Client: The target is acyl carrier protein from Acidobacteriota: MTPTQETIRQTLAPMALAPLPDDEEVSLFEAGVLDSFGLLEAIARLETAFGVKVPDADLVPRRFETLGKIERYFESRRSVAAG

The starting antibody Fv is: VH: EVQLQQSGAELVKPGASVKLSCTASGFTFTSSIMHWVKQRPEQGLEWIGRIKIKLGQTKYDPKFQGKATITADTSSNTAYLQLSSLTSEDTAVYYCARGRGMEYWGQGTTLTVSS VL: DIVLTQSQKFMSTSVGDRVSVTCKASQNIIILVAWYQQKPGQSPKALIYSASRRFSGVPDRFTGSGSGTDFTLTISNVQSEDLAEYFCQQSYSDVRTFGGGTKLEIK

Consultant: Every structure and binding effect discussed here is inferred by computation, and none is measured.

Client: The first variant has heavy chain (HC) E to D at position 103 and light chain (LC) F to H at position 55, numbering sequentially along each chain. Both original residues lie against target F37, and HC E103 is also near the like-charged target D35. What happens?

Consultant: Computed binding goes down, so the starting design remains the reference, the best so far. Both replacements still touch F37, but HC R100 loses its backbone hydrogen bond to target D35. A shorter acid and a more polar ring may cover F37 less well.

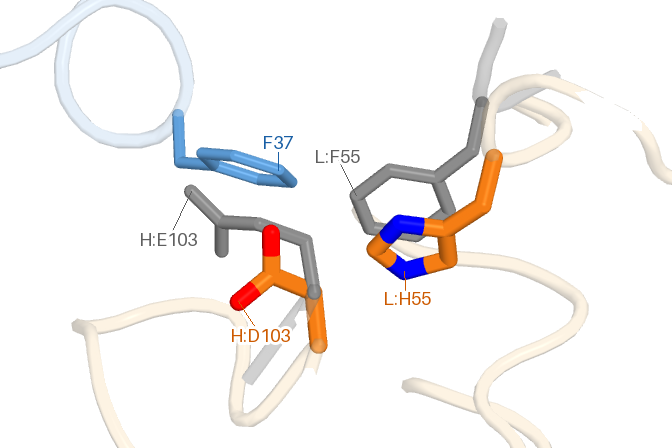
HC E to D at position 103 and LC F to H at position 55 beside target F37, with old side chains gray, new ones orange and target residues blue. In every panel, a dashed line is a polar contact in that particular model; some don't hold up in repeat predictions, and the text doesn't count them.

Client: What about HC S to G at position 31 with LC Y to E at position 92? The serine grazes target L17 and D35, and the tyrosine's backbone hydrogen-bonds to target R45.

Consultant: The pair is predicted to impair binding. The glycine grazes only L17, and the bond to R45 survives. HC R100 gains contacts with target M15 and L17 and switches its salt bridge from target E41 to D35. That rearrangement may be costly, though neither edit can be singled out.

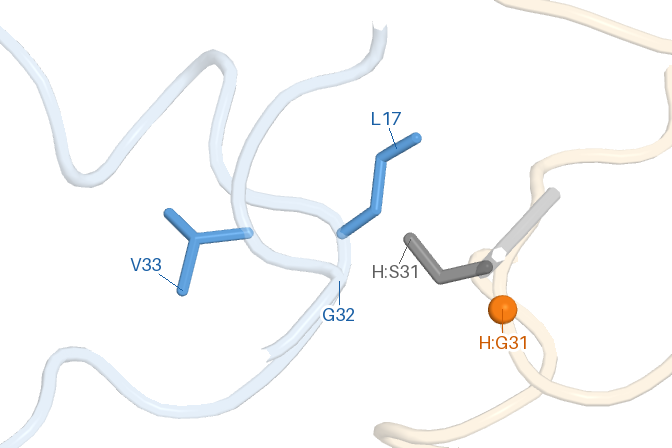
HC S to G at position 31, with target L17, G32 and V33.

Client: Take HC K to L at position 54 and HC G to I at position 101. The lysine touches target A18, while the glycine has no steady partner.

Consultant: Computed binding goes up, and this variant becomes the reference. Leucine keeps the A18 contact and isoleucine reaches target F37, although HC R100 loses its backbone bond to target D35. Burying more of the aromatic ring plausibly helps, but the two edits' contributions aren't separated.

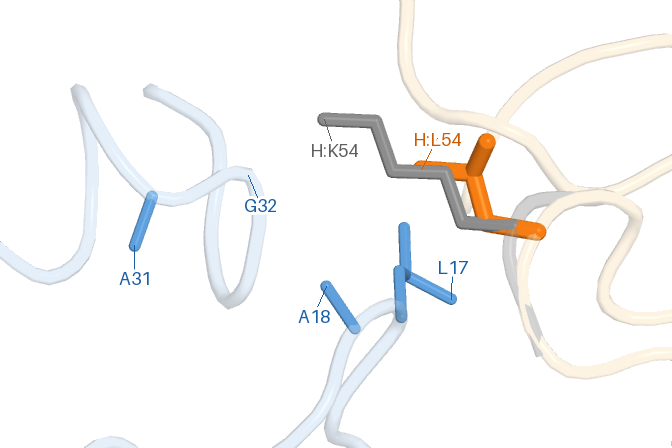
HC K to L at position 54, near target L17 and A18.

Client: HC E103 still sits against target F37 and near target D35. How does E to Y at position 103 fare?

Consultant: It is predicted to impair binding severely. The tyrosine has no steady target contact, while HC R100 comes to rest against target E41. Losing the fit at F37 probably outweighs any relief from charge repulsion.

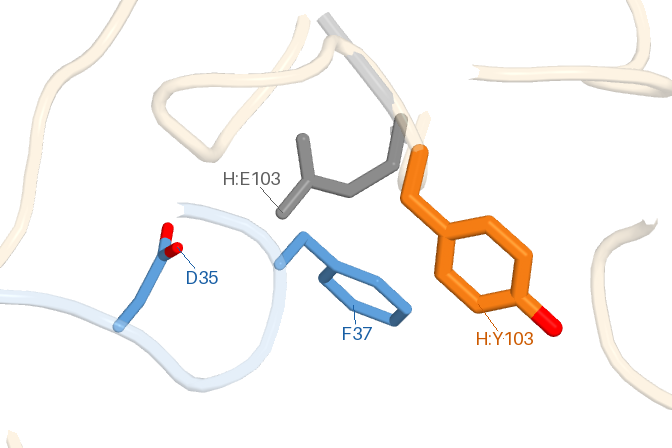
HC E to Y at position 103, with target D35 and F37.

Client: And LC R to K at position 53, where the arginine leans on target L40?

Consultant: Computed binding is essentially unchanged, so the reference keeps arginine. Lysine also touches L40, and its similarly long, positively charged side chain presumably does the same job.

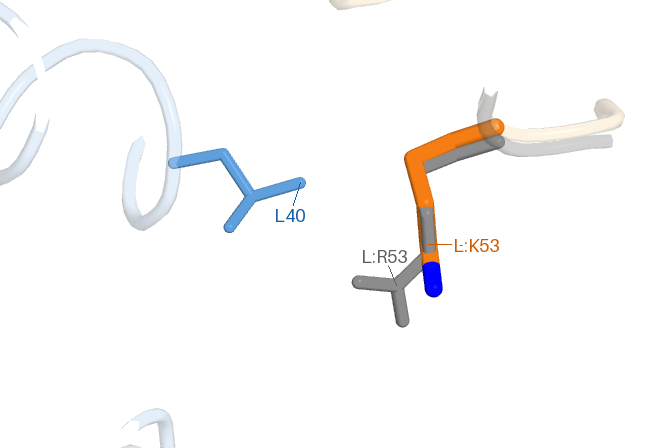
LC R to K at position 53, beside target L40.

Client: Suppose LC I to Q at position 30 comes with LC R to L at position 53. The isoleucine contacts target R45, and the arginine target L40.

Consultant: Computed binding goes down sharply. The variant can't be placed on the target with confidence, so there are no trustworthy new contacts to explain the drop.

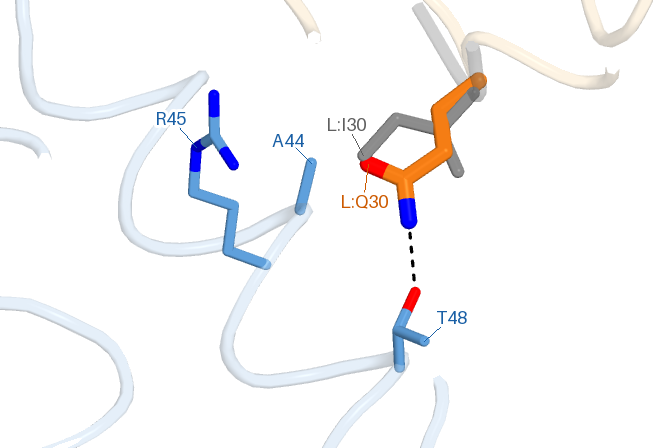
LC I to Q at position 30, with target A44, R45 and T48.

Client: Another variant combines HC L to I at position 55, HC R to M at position 100 and LC I to V at position 30. On the target, the leucine covers L17, A18 and P19, the arginine touches M15 and G38, and the isoleucine meets R45.

Consultant: Together they are predicted to impair binding greatly. HC I55 only skims its partners, HC M100 adds target L17, LC V30 shifts to target T48, and HC I101 picks up target E41. Looser packing on the target loop or the missing positive charge could be responsible.

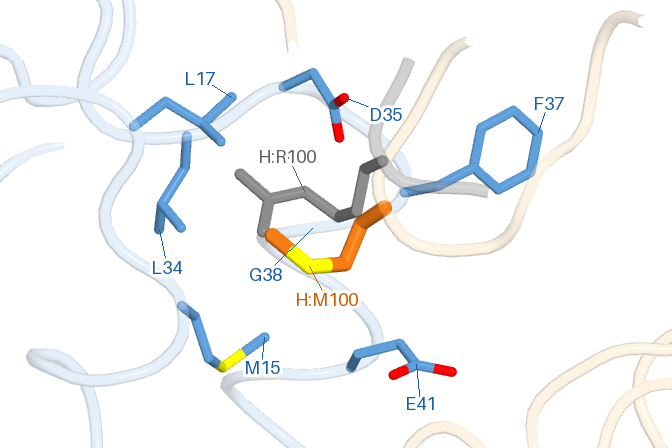
HC R to M at position 100, among target M15, L17, G38 and E41.

Client: What comes of HC L to F at position 54, LC I to M at position 30 and LC Y to W at position 49? The old residues touch target A18, R45 and F37, respectively.

Consultant: Computed binding goes far down. Those contacts all persist, and on the target the phenylalanine adds P19, the methionine T48, and the tryptophan L40 and E41. The contacts don't explain the loss; touching more surface need not mean fitting better.

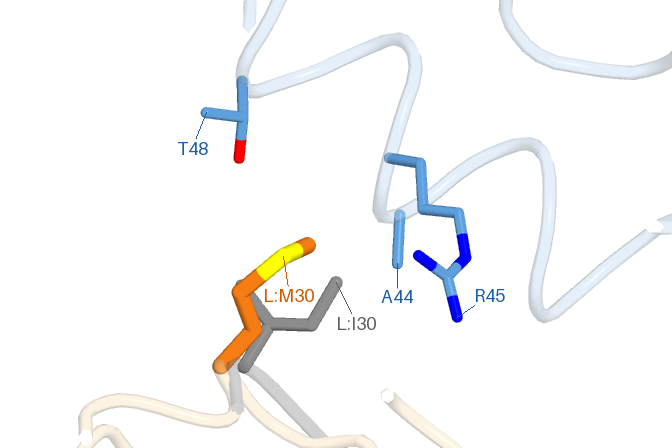
LC I to M at position 30, near target A44, R45 and T48.

Client: Consider HC L to I at position 55, LC I to T at position 30 and LC Y to P at position 49. The leucine lies along target L17 to P19, the isoleucine on target R45 and the tyrosine on target F37.

Consultant: This is predicted to impair binding heavily, and no reliable bound arrangement emerges. Proline lacks a backbone NH and might distort the framework strand, but that is conjecture.

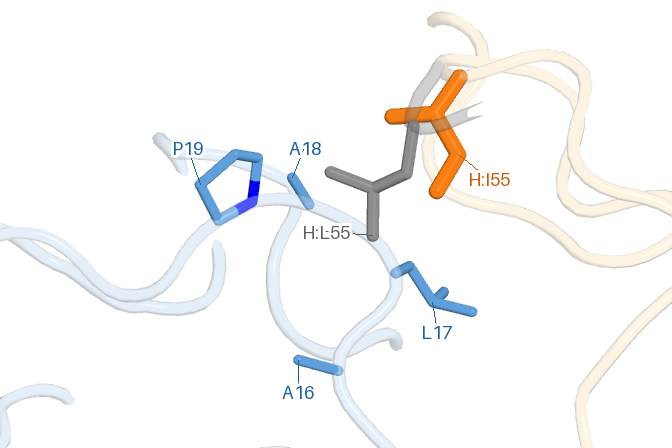
HC L to I at position 55, along target A16, L17, A18 and P19.

Client: How about HC L to Y at position 54 alone? The leucine rests on target A18.

Consultant: Computed binding goes down. Tyrosine reaches target P19 as well as A18, just as phenylalanine does, which suggests that a rigid aromatic ring suits this spot poorly.

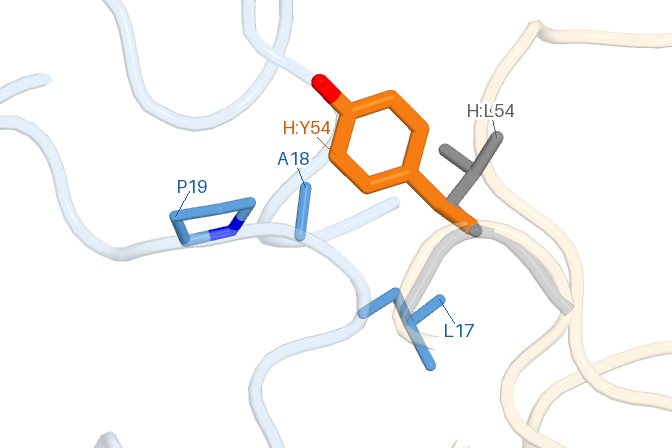
HC L to Y at position 54, with target L17, A18 and P19.

Client: Returning to the arginine against target L40, what does LC R to I at position 53 do?

Consultant: The edit is predicted to impair binding, even though isoleucine still touches L40. Since lysine is tolerated, length or positive charge probably matters more here than hydrophobicity.

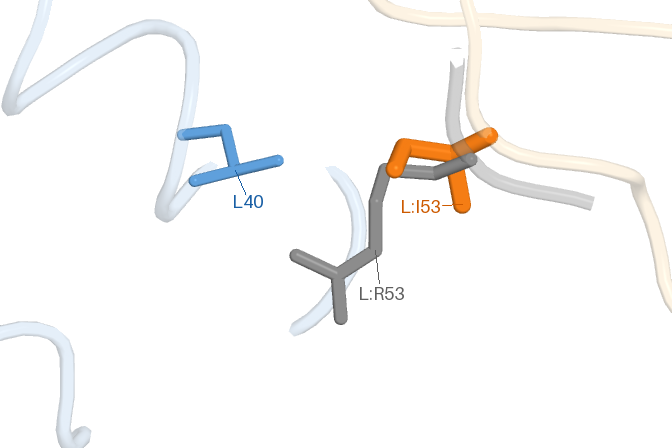
LC R to I at position 53, next to target L40.

Client: HC S31 makes only glancing contact with target L17. What about S to K at position 31?

Consultant: That is predicted to improve binding, and the lysine joins the reference. It hydrogen-bonds to the backbone of target E30 and lies against target G32. Its length apparently brings a hydrogen-bond donor to a site serine can't reach.

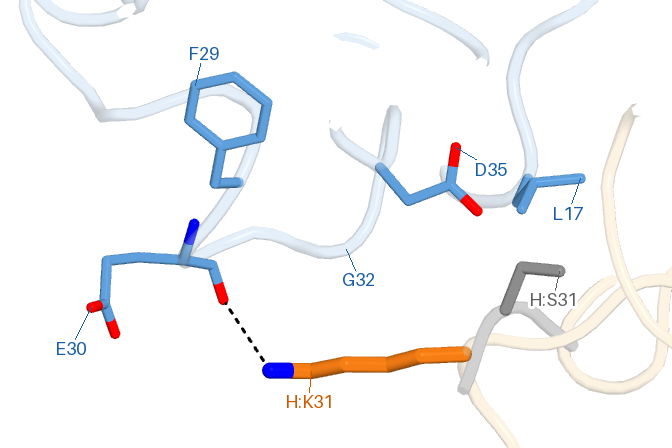
HC S to K at position 31, with target L17, E30 and G32.

Client: Now take HC K to E at position 31, K to L at position 52 and I to M at position 101. HC K31 has those E30 and G32 contacts, and HC I101 touches target F37. HC K52 bonds to the target backbone at P14 and A16 and lies against A16 and L17.

Consultant: Computed binding goes down steeply, with no dependable model of the complex. Neither a glutamate nor a leucine side chain can donate the lysines' hydrogen bonds, a plausible but unconfirmed cause.

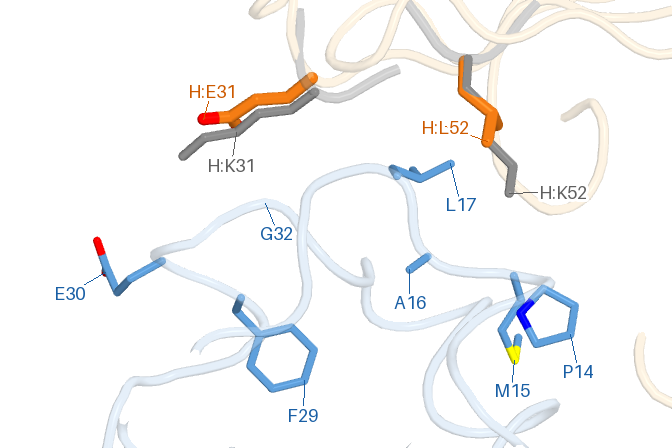
HC K to L at position 52 and K to E at position 31, laid onto the earlier design's pose near target P14, A16, E30 and G32.

Client: What of HC I to V at position 33, LC I to Y at position 31 and LC S to I at position 50? The isoleucines touch target L17 and A44, respectively, and the serine brushes target L40 and E41.

Consultant: Computed binding goes up, and all three edits enter the reference. Valine keeps L17, tyrosine keeps A44 while touching and hydrogen-bonding to target E47, and the new isoleucine settles against L40. LC R53 also gains bonds to the target backbone at D56 and L59. The added LC contacts may explain the gain, though no edit is isolated.

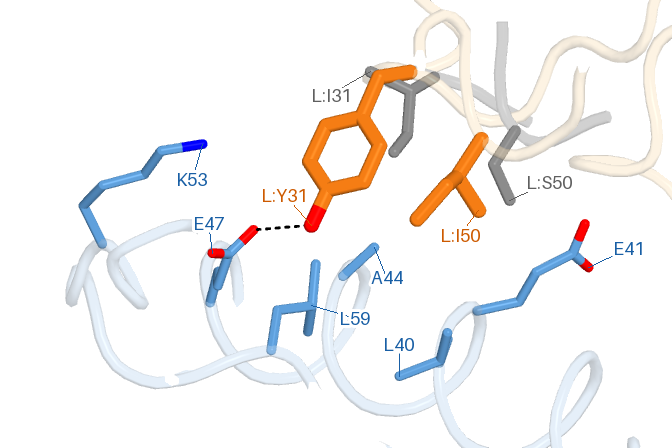
LC I to Y at position 31 and S to I at position 50, with target L40, E41, A44 and E47.

Client: And HC L to R at position 54, replacing the leucine on target A18?

Consultant: Computed binding holds about level, and the reference keeps leucine. Arginine touches A18 too, probably through its flexible hydrocarbon stem, so a positive charge seems acceptable here.

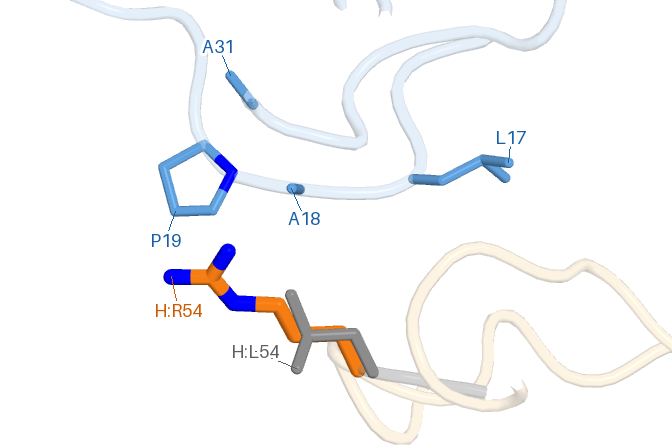
HC L to R at position 54, near target L17, A18 and P19.

Client: The framework residue LC Y49 sits against target F37. What follows from Y to D at position 49?

Consultant: It is predicted to impair binding strongly. Aspartate hardly reaches F37. HC R100 shifts from target M15 toward F37 and E41, and HC K52 stops resting against target A16. A small acid is likely a poor substitute for a ring beside this hydrophobic patch.

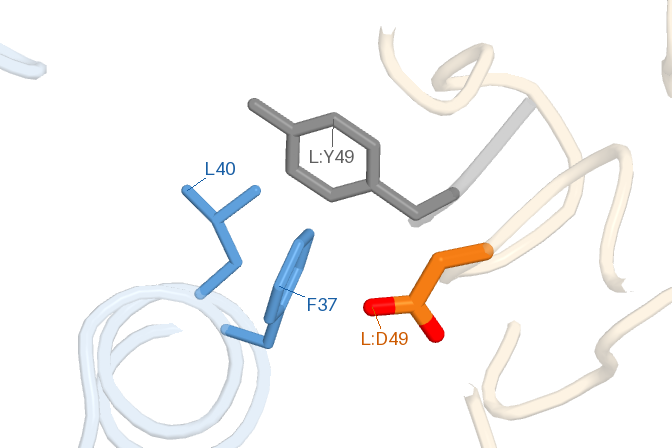
LC Y to D at position 49, with target F37 and L40.

Client: Suppose LC Y to V at position 49, again at target F37, is paired with LC S to D at position 91. The serine hydrogen-bonds to target E41 and, through its backbone, to target R45.

Consultant: Computed binding goes down by a wide margin. Valine still meets F37 and the R45 bond remains, but aspartate puts a negative charge beside E41. LC R53 trades its bonds to target D56 for contact with L40, and LC Y31 no longer lies against target E47. Both repulsion and the lost ring could contribute.

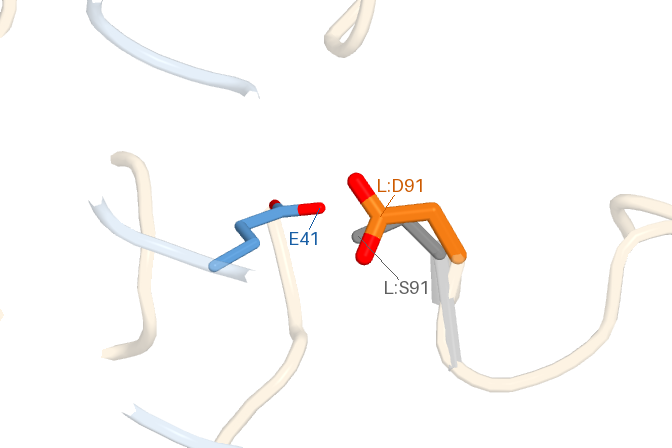
LC S to D at position 91, beside target E41.

Client: What about HC V to I at position 33, HC I to T at position 101 and LC I to L at position 50? The current residues touch target L17, F37 and L40, in that order.

Consultant: Computed binding stays much the same, so the reference stands. Each contact is retained, and both LC L50 and HC R100 gain packing against target E41. These positions seem to accept similarly sized side chains, although opposing effects could cancel.

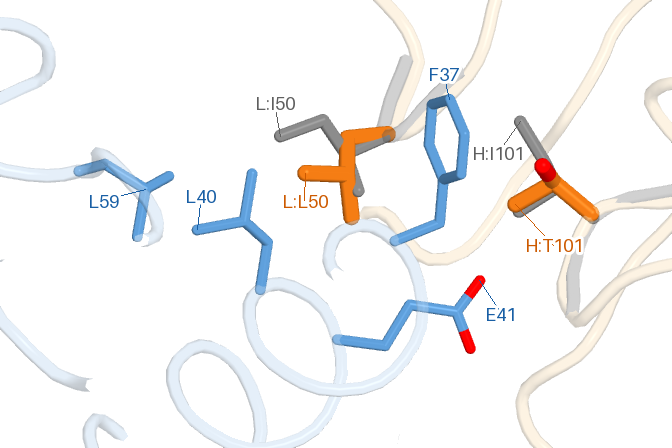
LC I to L at position 50 and HC I to T at position 101, with target F37, L40 and E41.

Client: Which design comes out best overall?

Consultant: The current reference, whose computed binding is far above the starting design's and whose modelled interface is confident. It carries HC K31, V33, L54 and I101, plus LC Y31 and I50: VH: EVQLQQSGAELVKPGASVKLSCTASGFTFTKSVMHWVKQRPEQGLEWIGRIKILLGQTKYDPKFQGKATITADTSSNTAYLQLSSLTSEDTAVYYCARGRIMEYWGQGTTLTVSS VL: DIVLTQSQKFMSTSVGDRVSVTCKASQNIIYLVAWYQQKPGQSPKALIYIASRRFSGVPDRFTGSGSGTDFTLTISNVQSEDLAEYFCQQSYSDVRTFGGGTKLEIK

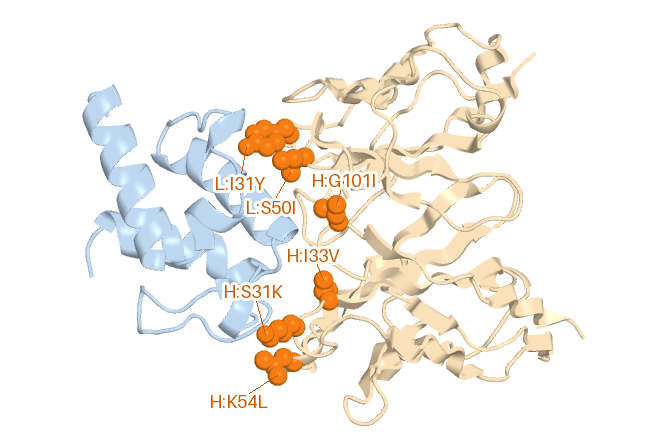
The whole final complex, with the target pale blue, the binder pale orange and side chains that differ from the start as orange spheres.

Client: So what does this target want from a binder?

Consultant: The predictions favor well-fitted cover for two hydrophobic patches. At one, target F37 is surrounded by LC Y49 and F55 and HC R100, I101 and E103, with aliphatic LC I50 on nearby target L40. The aromatic rings are worth keeping, as is the glutamate, despite its closeness to target D35. At the other, target L17 and A18 suit aliphatic residues at HC 33, 54 and 55, though arginine also serves at 54.

Around these patches, the predictions favor long, positive hydrogen-bond donors that reach the target backbone: HC K31 to E30, HC K52 to P14 and A16, and LC R53 to D56 and L59. The target's acids also find partners, with E41 meeting HC R100 and LC S91, E47 meeting LC Y31, and D56 forming a salt bridge with LC R53.

Single edits argue against tyrosine at HC 54 or 103, aspartate at LC 49 and isoleucine at LC 53. Acids at HC 31 or LC 91 and 92, and replacements for HC L55 or LC I30, also look unfavorable, but that evidence comes only from combined edits.